The target is a stress-response A/B barrel domain-containing protein from the plant family Nyssaceae, possibly one domain of a longer chain. The site combines a helical stretch and its adjoining loops with a neighboring strand.

Target sequence: MGKFRSITLIKLKEGDREEECVRMLEEQAKAKGLVIKSIEIEIGEDKITPEPLRHGFTHILMITFHTKEDFVAYRCDPKNAKFPSALSKSIEDLLIFNYEAVEL

The starting binder is an antibody Fv: VH: QVQLVQSGAEVKKPGASVKVSCKASGYKFKLHAINWVRQATGQGLEWMGGMNPYTGETGYAQKFQGRVTMTTNTAISTAYMELSSLRSEDTAVYYCVRDLHIKIYFVPGSWFDPWGQGTLVTVSS VL: QSVLTQPPSASGTPGQRVTISCSGSSSNIGSHDVSWYQQLPGTAPKLLIYSNDNRPSGVPDRFSGSKSGTSASLAIGGLQSEDEADYYCAALDSSLGNYTVFGGGTRLTVL

Structure prediction before any mutation:
């Protein structure tokens, strides 16, 4: 059975990209990874794709869970459902995509 | 500025349904869950449930399960709460509220800002 | 029906400090953050305190919140006549799944 993955694409507001907002986003992802033992968390900035092709999205948060049940438990915990209010001010949009990997 | 503007007062007979609308402005509607809270005259606040407009996920208080439906139309930044099989004890002011935090999926909030102005629903025969 | 218990009333005179308690259980206040709402007569509630002790922009610093164990407290220092309102605490409760609970409300009178 393949791993379950959750992808969140994040559109940070222009002019709020400053190192402070990016640092908060990275710290939030890191904190979640330290609390939840059976997951892997990755964050990246797309510095390659021209803005129209990425539809203004700037960052990716990808979480890999061992099982779908681990994802459901993660989702049901209120501490994991939200961004801090300071970071919320810098987010213009989100795109969420969840899937169970199919091994070929 | 962030605003939630609700539809006008309603008078209903027992057994009917009511649908209250809540138009949001001043923020990205799909990023914040909308919750509904009611207050009977001279009484306290009662959480009814909420909905994440991004995912369509809902959560209802047990008391309202089976009688309440919460929906949104993201194209017009509007949330709806429909309560069926109305009884006289459903007479209350109904508030829509924005969950202050951006959420990936629905979890009930406790940090609501702003509140709509309220919609009085009167159920009488 | 209030899962969180508040005194039904409180009073004070201008300039005094008043506290309003909010008592819950391990499934709500004991495990989750507390918020407080002010409801002036004839108006919708307004967020006063979030995350136990934080004030939203525009809320005077004479309002403060605290939490200890399964109880929370709202303190209003330098009481003013415009503070006369109903005050509600709120928290997430996880005892039967996740849902939001409010206290029964406290009517504050400024004498």
């Amino acid at each position: 059975m393949g791993k379950f993955r959750s992808i969140t694409l994040i559109k940070l507001k222009e002019g709020d990209r400053e190192e402070e907002c990016v640092r908060m986003l990275e710290e939030q992802a890191k904190a979640k990874g330290l609390v939840i033992k059976s997951i892997e968390i990755e964050i990246g900035e797309d510095k390659i794709t021209p803005e129209p092709l990425r539809h203004g999205f700037t960052h990716i948060l990808m979480i890999t869970f061992h099982t779908k049940e681990d994802f459901v438990a993660y989702r049901c915990d209120p501490k994991n459902a939200k961004f801090p209010s300071a970071l919320s001010k810098s987010i213009e949009d989100l795109l969420i995509f969840n899937y169970e990997a199919v091994e070929l | 500025q962030v605003q939630l503007v609700q539809s006008g007062a309603e008078v209903k007979k027992p057994g009917a349904s009511v649908k209250v609308s809540c138009k949001a402005s001043g923020y990205k509607f799909k990023l914040h869950a909308i919750n509904w809270v009611r207050q009977a005259t001279g009484q306290g606040l009662e959480w009814m449930g909420g909905m994440n407009p991004y995912t369509g996920e809902t959560g209802y208080a047990q008391k309202f399960q089976g009688r309440v439906t919460m929906t949104t139309n993201t194209a017009i930044s509007t949330a709806y709460m429909e309560l069926s099989s109305l009884r006289s004890e459903d007479t209350a002011v109904y508030y829509c509220v924005r969950d202050l935090h951006i959420k990936i999926y629905f979890v009930p909030g406790s940090w609501f800002d702003p509140w709509g102005q309220g919609t009085l629903v009167t159920v009488s025969s | 029906q209030s899962v969180l218990t508040q005194p039904p009333s409180a009073s004070g005179t201008p300039g005094q400090r008043v506290t309003i308690s909010c008592s819950g259980s391990s499934s709500n206040i004991g495990s989750h953050d507390v918020s407080w709402y002010q409801q002036l007569p004839g108006t919708a509630p307004k967020l006063l305190i979030y995350s136990n002790d934080n004030r939203p922009s525009g809320v005077p610093d004479r309002f403060s919140g605290s939490k200890s164990g399964t109880s929370a407290s709202l303190a209003i220092g330098g009481l003013q006549s415009e503070d006369e309102a109903d005050y509600y605490c709120a928290a997430l409760d996880s005892s039967l799944g996740n849902y939001t609970v409010f206290g029964g409300g406290t009517r504050l009178t400024v004498l």

Numbering runs sequentially along each chain; binder residues are marked VH or VL, and unmarked ones are the target's. The site extends from Phe71 to Asn98. All structures are predictions, and all effects on binding are computed from them rather than measured.

## Variant 1: VH 109

VH Gly109Ser replaces a CDR-H3 residue with no steady target contact. The variant is a better predicted binder and becomes the current lead. The serine makes no steady contact either, so the interface offers no explanation; it may restrain the loop.

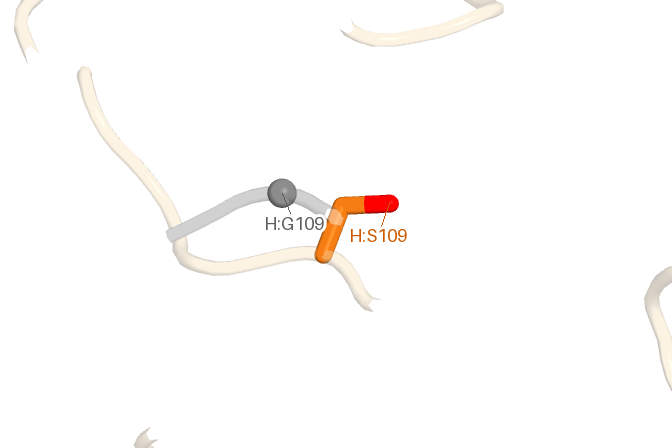
VH Gly109Ser, with no target residue near enough to draw; close-ups show old side chains in gray, new ones in orange and target residues in blue. Dashes in these pictures mark polar contacts in a single prediction; the text goes by what most predictions agree on, which may be fewer bonds.

## Variant 2: VH 54, 102 and VL 92

VH Tyr54Phe removes a hydroxyl from a residue hydrogen-bonded to Asp93 and the Leu94 backbone. VH Ile102Phe enlarges a side chain lying against Phe83, Ser88 and Ile91, and VL Leu92Asp charges one touching Pro78. The combination is computed to be strongly unfavorable. No reliable complex emerges, and the blame cannot be divided.

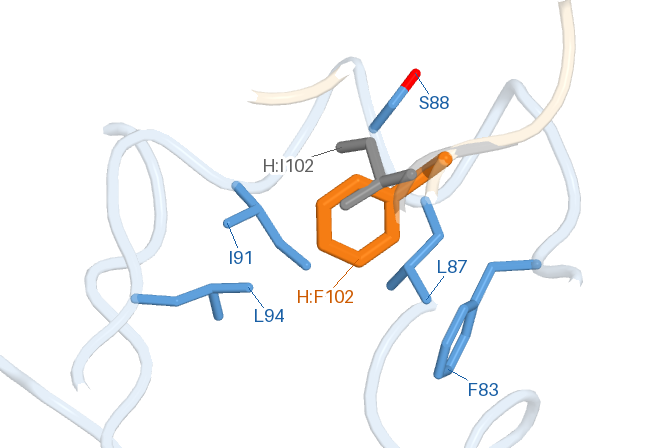
VH Ile102Phe near Phe83, Ser88 and Ile91.

## Variant 3: VH 30

VH Lys30Asn removes a CDR-H1 salt bridge to Asp93. This is a poorer predicted binder, with no dependable docking, which suggests that this lead relies on the charge pair.

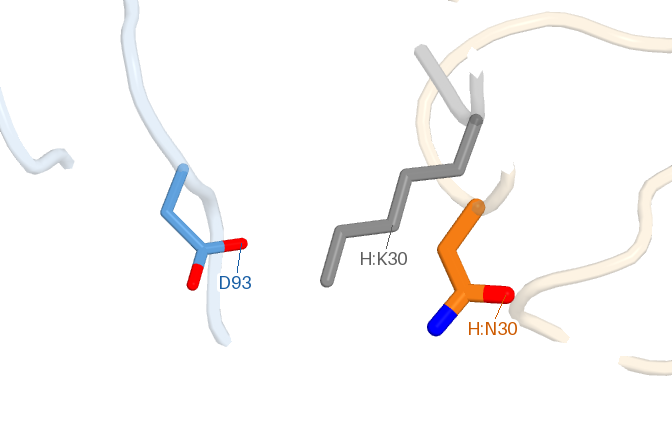
VH Lys30Asn beside Asp93.

## Variant 4: VH 54, 101, 111

VH Tyr54Met replaces the tyrosine bonded to Asp93 and Leu94. VH His101Glu and VH Trp111Ala replace two neighbors of Lys82; the histidine also touches Ser85 and bonds to the Phe83 backbone. Predicted binding is essentially unchanged, and the lead stays. The glutamate pairs with Lys82 while the methionine and alanine lose contact, so gains and losses may cancel.

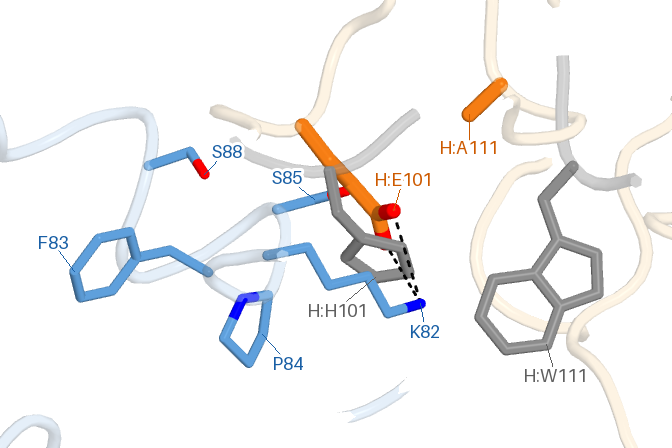
VH His101Glu and VH Trp111Ala around Lys82 and Ser85.

## Variant 5: VH 54, 103, 104

VH Tyr54Phe returns, joined by VH Lys103Ile, which replaces a contact with Lys82, and VH Ile104Phe, which replaces one with Ile96. The result is a much poorer predicted binder. The Fv finds no convincing placement; crowding near Ile96 is one possibility, but no replacement is isolated.

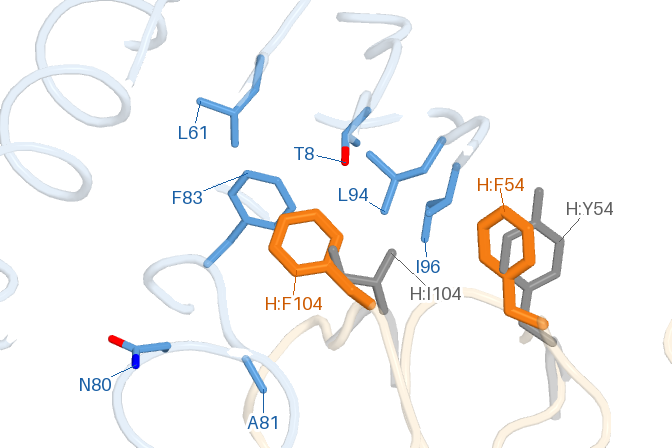
VH Ile104Phe and VH Tyr54Phe near Phe83, Leu94 and Ile96.

## Variant 6: VH 101, 103, 106

VH His101Glu and VH Lys103Asp put acids at two positions touching Lys82, and VH Phe106Thr replaces a ring with no steady contact. Computed to be strongly favorable, this set becomes the current lead.

VH Asp103 forms a salt bridge with Lys82, as does the unchanged VH Asp99. VH Glu101 lies along Lys82 to Ser85 and bonds to the Ser85 backbone, while VH Thr106 meets Cys76, Pro78 and Ala81. Exchanging a like charge for opposite ones around Lys82 probably helps, though the three replacements share the credit.

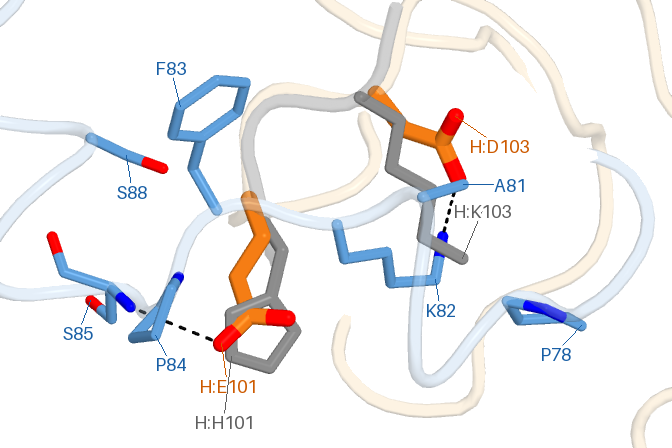
VH His101Glu and VH Lys103Asp around Ala81, Lys82 and Ser85.

## Variant 7: VH 28, 106, 109

VH Lys28Asn changes a residue grazing Glu92 and Asp93, VH Thr106His the contact with Cys76, Pro78 and Ala81, and VH Ser109Tyr a marginal neighbor of Lys82. The variant is a poorer predicted binder. The asparagine and histidine both add hydrogen bonds, but position 106 leaves Ala81 and the VH Pro108 backbone loses its bond to Lys82. The new bonds apparently fail to compensate.

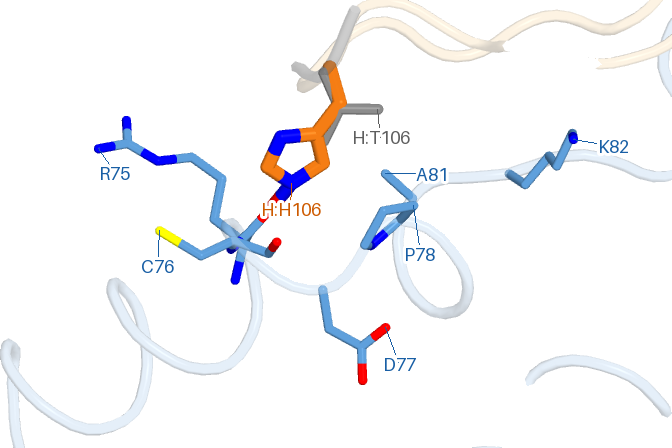
VH Thr106His near Arg75, Cys76, Pro78 and Ala81.

## Variant 8: VH 55

VH Thr55Ile alters a CDR-H2 residue without steady contact, and is computed to be unfavorable. The isoleucine only brushes Arg75, yet both salt bridges to Lys82 disappear, as does a hydrogen bond from VH Tyr105 to Asn98. Any effect seems indirect.

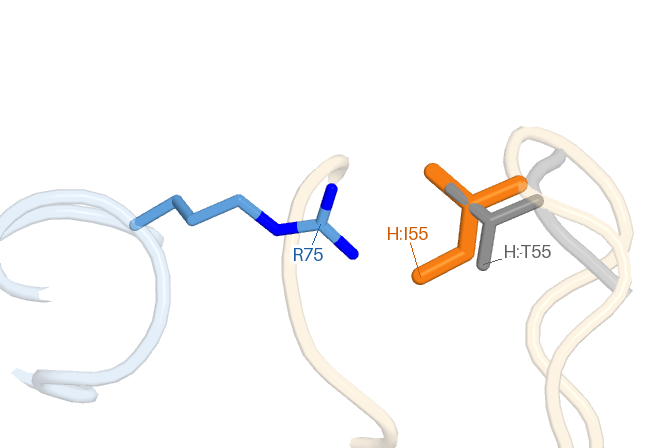
VH Thr55Ile near Arg75.

## Variant 9: VH 54, 102, 108

VH Tyr54Phe, where the ring now rests on Ile96, accompanies VH Ile102Met, at the Phe83, Ser88 and Ile91 patch, and VH Pro108Trp, whose backbone bonds to Lys82. Together they give a poorer predicted binder. They add contacts with Leu94, Leu87 and Pro78, respectively, but VH Glu101 lets go of Pro84 and Ser85. Extra hydrophobic contact may come at the cost of the loop's fit.

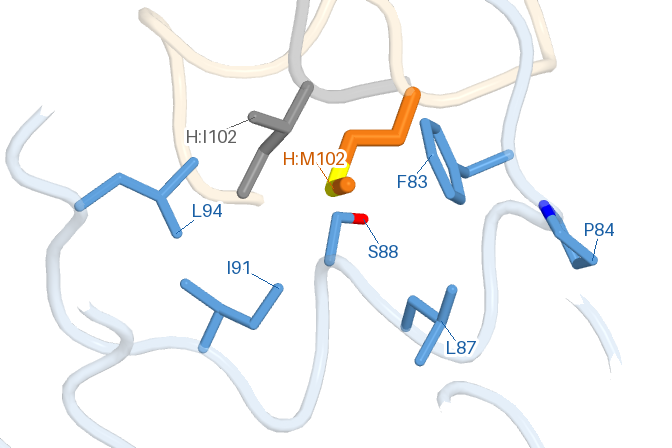
VH Ile102Met among Phe83, Leu87, Ser88 and Ile91.

## Variant 10: VH 99

VH Asp99Trp replaces one salt-bridge partner of Lys82. The change is computed to be highly unfavorable. Tryptophan still touches the lysine but cannot balance its charge, and VH Thr106 loses Cys76. Lost charge and added bulk could both matter.

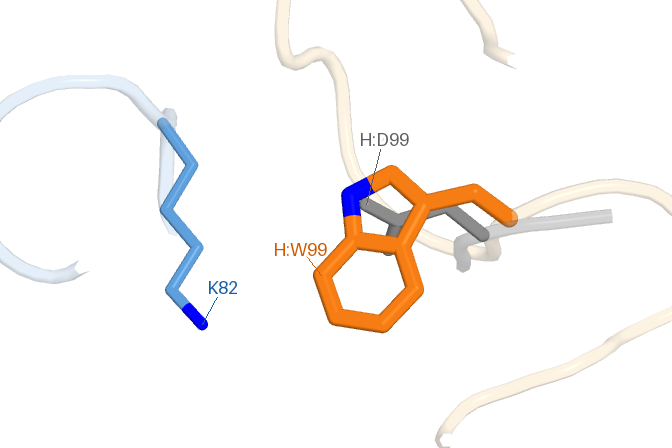
VH Asp99Trp beside Lys82.

## Variant 11: VH 30

VH Lys30Asn again removes the salt bridge to Asp93, now in the more acidic lead. This time it is computed to be neutral, and is not kept. The asparagine makes no steady contact, while VH Trp111 gains a hydrogen bond to Ser85. Perhaps the reworked CDR-H3 makes the bridge dispensable.

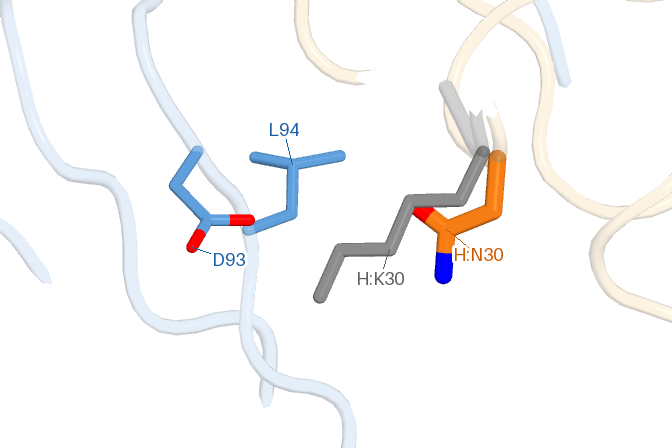
VH Lys30Asn near Asp93 and Leu94.

## Variant 12: VH 102, 106, 108

VH Ile102Leu shifts the side-chain branch beside Phe83 and Ile91. VH Thr106Lys brings a charge to the Cys76, Pro78 and Ala81 contact, and VH Pro108Asp replaces the proline bonded to Lys82. The variant is a far poorer predicted binder, without a trustworthy complex. Altered shape, charge or loop stiffness could each be responsible.

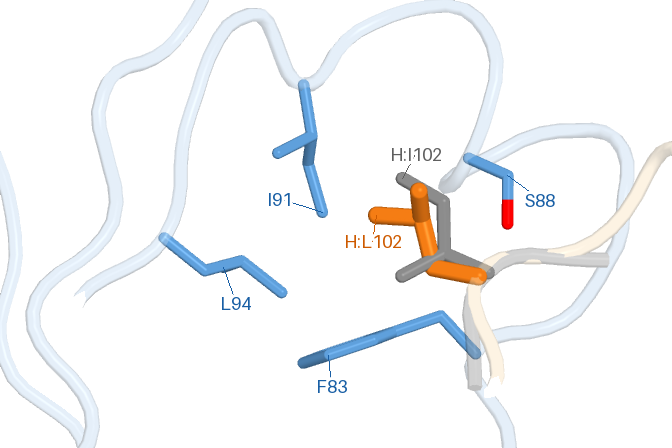
VH Ile102Leu near Phe83, Ser88 and Ile91.

## Variant 13: VH 32, 110 and VL 32

VH His32Tyr and VH Ser110Ala replace residues lacking steady contacts, and VL His32Trp one that just reaches Lys79. This is a better predicted binder and takes over as the current lead. The tyrosine bonds to the Ser88 backbone, the tryptophan covers Pro78 and Lys79, and the alanine skims Lys82. The larger rings plausibly extend the interface at both sides, though neither is tested alone.

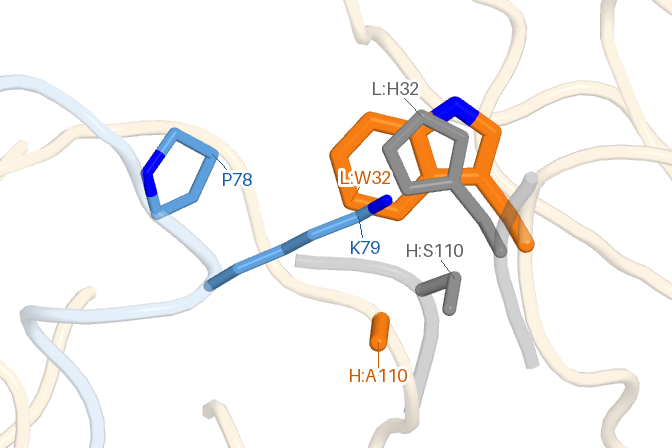
VL His32Trp and VH Ser110Ala, with Pro78 and Lys79.

## Variant 14: VH 32, 103, 104

VH Tyr32Arg replaces the new Ser88 partner, VH Asp103Glu lengthens an acid paired with Lys82, and VH Ile104Thr makes the contact with Leu94 and Ile96 more polar. The trio is computed to be very unfavorable. Arginine keeps the Ser88 bond, but the glutamate forms no salt bridge, the threonine leaves Leu94, and VH Thr106 loses its contacts. Side-chain length may matter alongside charge.

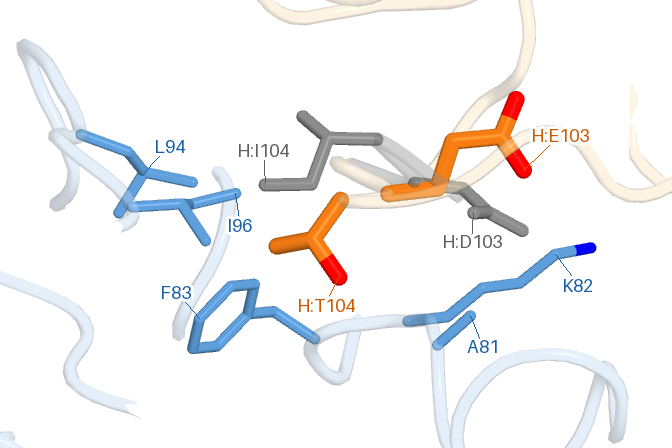
VH Ile104Thr and VH Asp103Glu near Lys82, Leu94 and Ile96.

## Variant 15: VH 102

VH Ile102Pro replaces a residue that rests on Phe83, Ser88 and Ile91 and bonds through its backbone to Phe83 and Ser88. A much poorer predicted binder results, with no settled binding geometry. Proline lacks an amide hydrogen and constrains the chain, so it probably disrupts the backbone pairing.

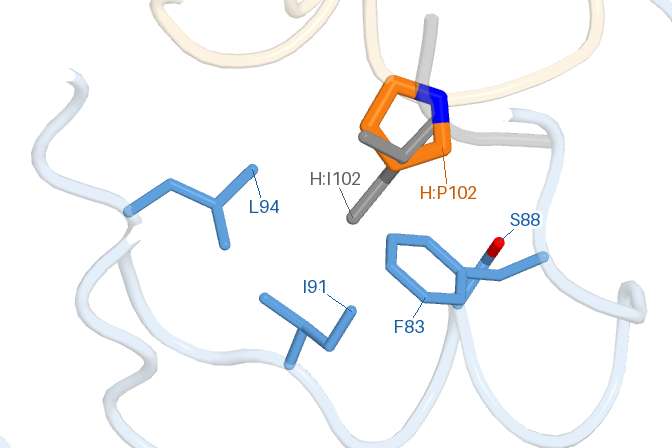
VH Ile102Pro near Phe83, Ser88 and Ile91.

## Variant 16: VH 55

VH Thr55Ile is repeated, with the threonine still out of contact. Predicted binding hardly differs, and the lead stays. Isoleucine makes no steady contact either, so its earlier cost seems to depend on the surrounding design.

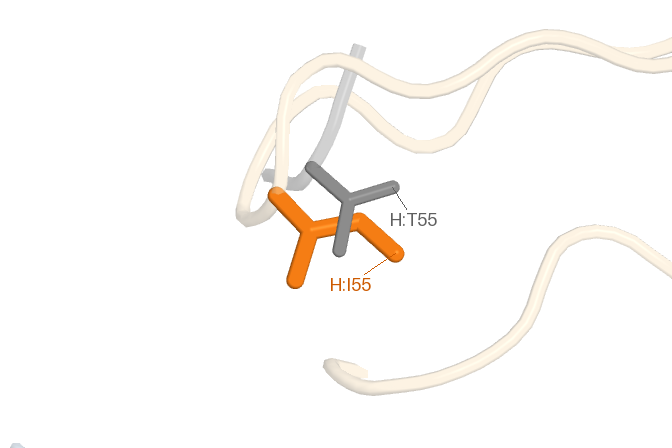
VH Thr55Ile, with no target residue close enough to show.

## Variant 17: VH 103, 109 and VL 98

VH Asp103Tyr removes an acid paired with Lys82, VH Ser109Gly restores glycine at a position grazing that lysine, and VL Asn98Leu replaces a faint contact with Pro78. The set is computed to be unfavorable. Leucine settles against Pro78, but Lys82 loses its bridges to VH 99 and 103 and gains only one, from VH Glu101. Weaker charge pairing is a plausible cause.

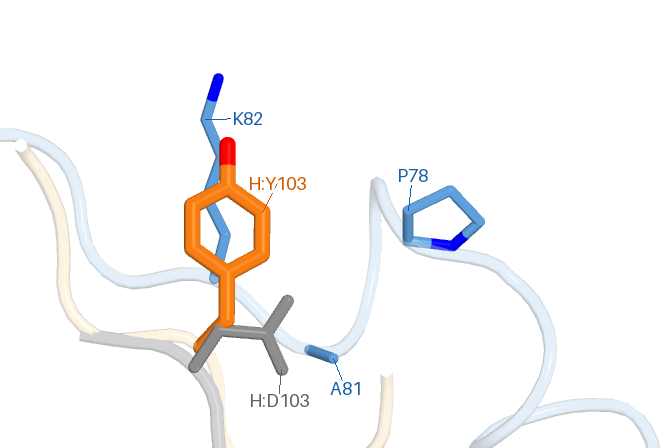
VH Asp103Tyr near Pro78, Ala81 and Lys82.

## Variant 18: VH 101

VH Glu101Phe replaces the acid that runs along Phe83 to Ser85 and bonds to the Ser85 backbone. It makes a much poorer predicted binder. The ring keeps those neighbors but loses the bond, and VH Tyr32 loses its bond to Ser88. This spot appears to want a hydrogen-bonding side chain.

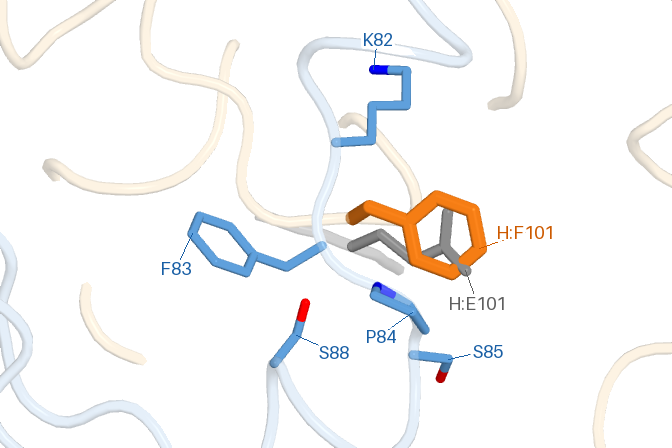
VH Glu101Phe along Lys82, Phe83, Pro84 and Ser85.

## What the target wants

The best design is variant 13, a far better predicted binder than the start, with a confidently modelled interface. It carries His32Tyr, His101Glu, Lys103Asp, Phe106Thr, Gly109Ser and Ser110Ala in VH, and His32Trp in VL.

Final sequence: VH: QVQLVQSGAEVKKPGASVKVSCKASGYKFKLYAINWVRQATGQGLEWMGGMNPYTGETGYAQKFQGRVTMTTNTAISTAYMELSSLRSEDTAVYYCVRDLEIDIYTVPSAWFDPWGQGTLVTVSS VL: QSVLTQPPSASGTPGQRVTISCSGSSSNIGSWDVSWYQQLPGTAPKLLIYSNDNRPSGVPDRFSGSKSGTSASLAIGGLQSEDEADYYCAALDSSLGNYTVFGGGTRLTVL

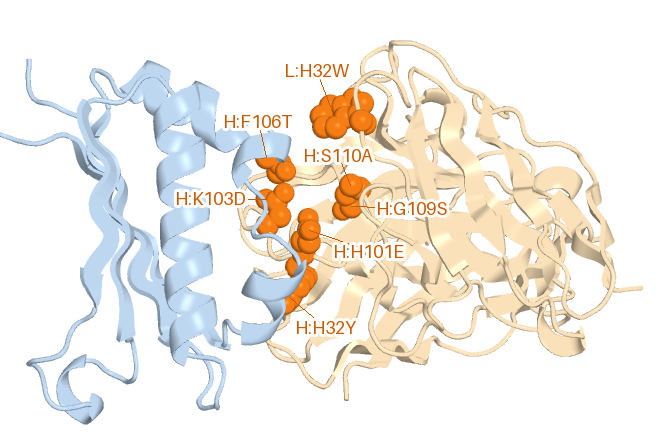
The final complex, with the target in pale blue, the binder in pale orange and side chains that differ from the start as orange spheres.

The predictions favor an acidic CDR-H3 around Lys82, with aspartates at VH 99 and 103 forming salt bridges and glutamate at VH 101 bonding to Ser85. Between them, VH Ile102 supplies backbone hydrogen bonds and a compact hydrophobic contact with Phe83 and Ile91. VH Ile104 against Leu94 and Ile96, VH Thr106 and VH Pro108 by Pro78, and serine at VH 109 complete the preferred loop. At the rim, the models favor tyrosine at VH 32 and tryptophan at VL 32, on evidence from one combined variant.

The clearest things to avoid are bulky aromatics in place of the acids at VH 99 and 101, and proline at VH 102. Every variant changing VH 102 or 104 is a poorer predicted binder, although most carry other replacements too. Added contacts alone do not ensure better predicted binding, particularly when those along Lys82 to Ser85 are lost.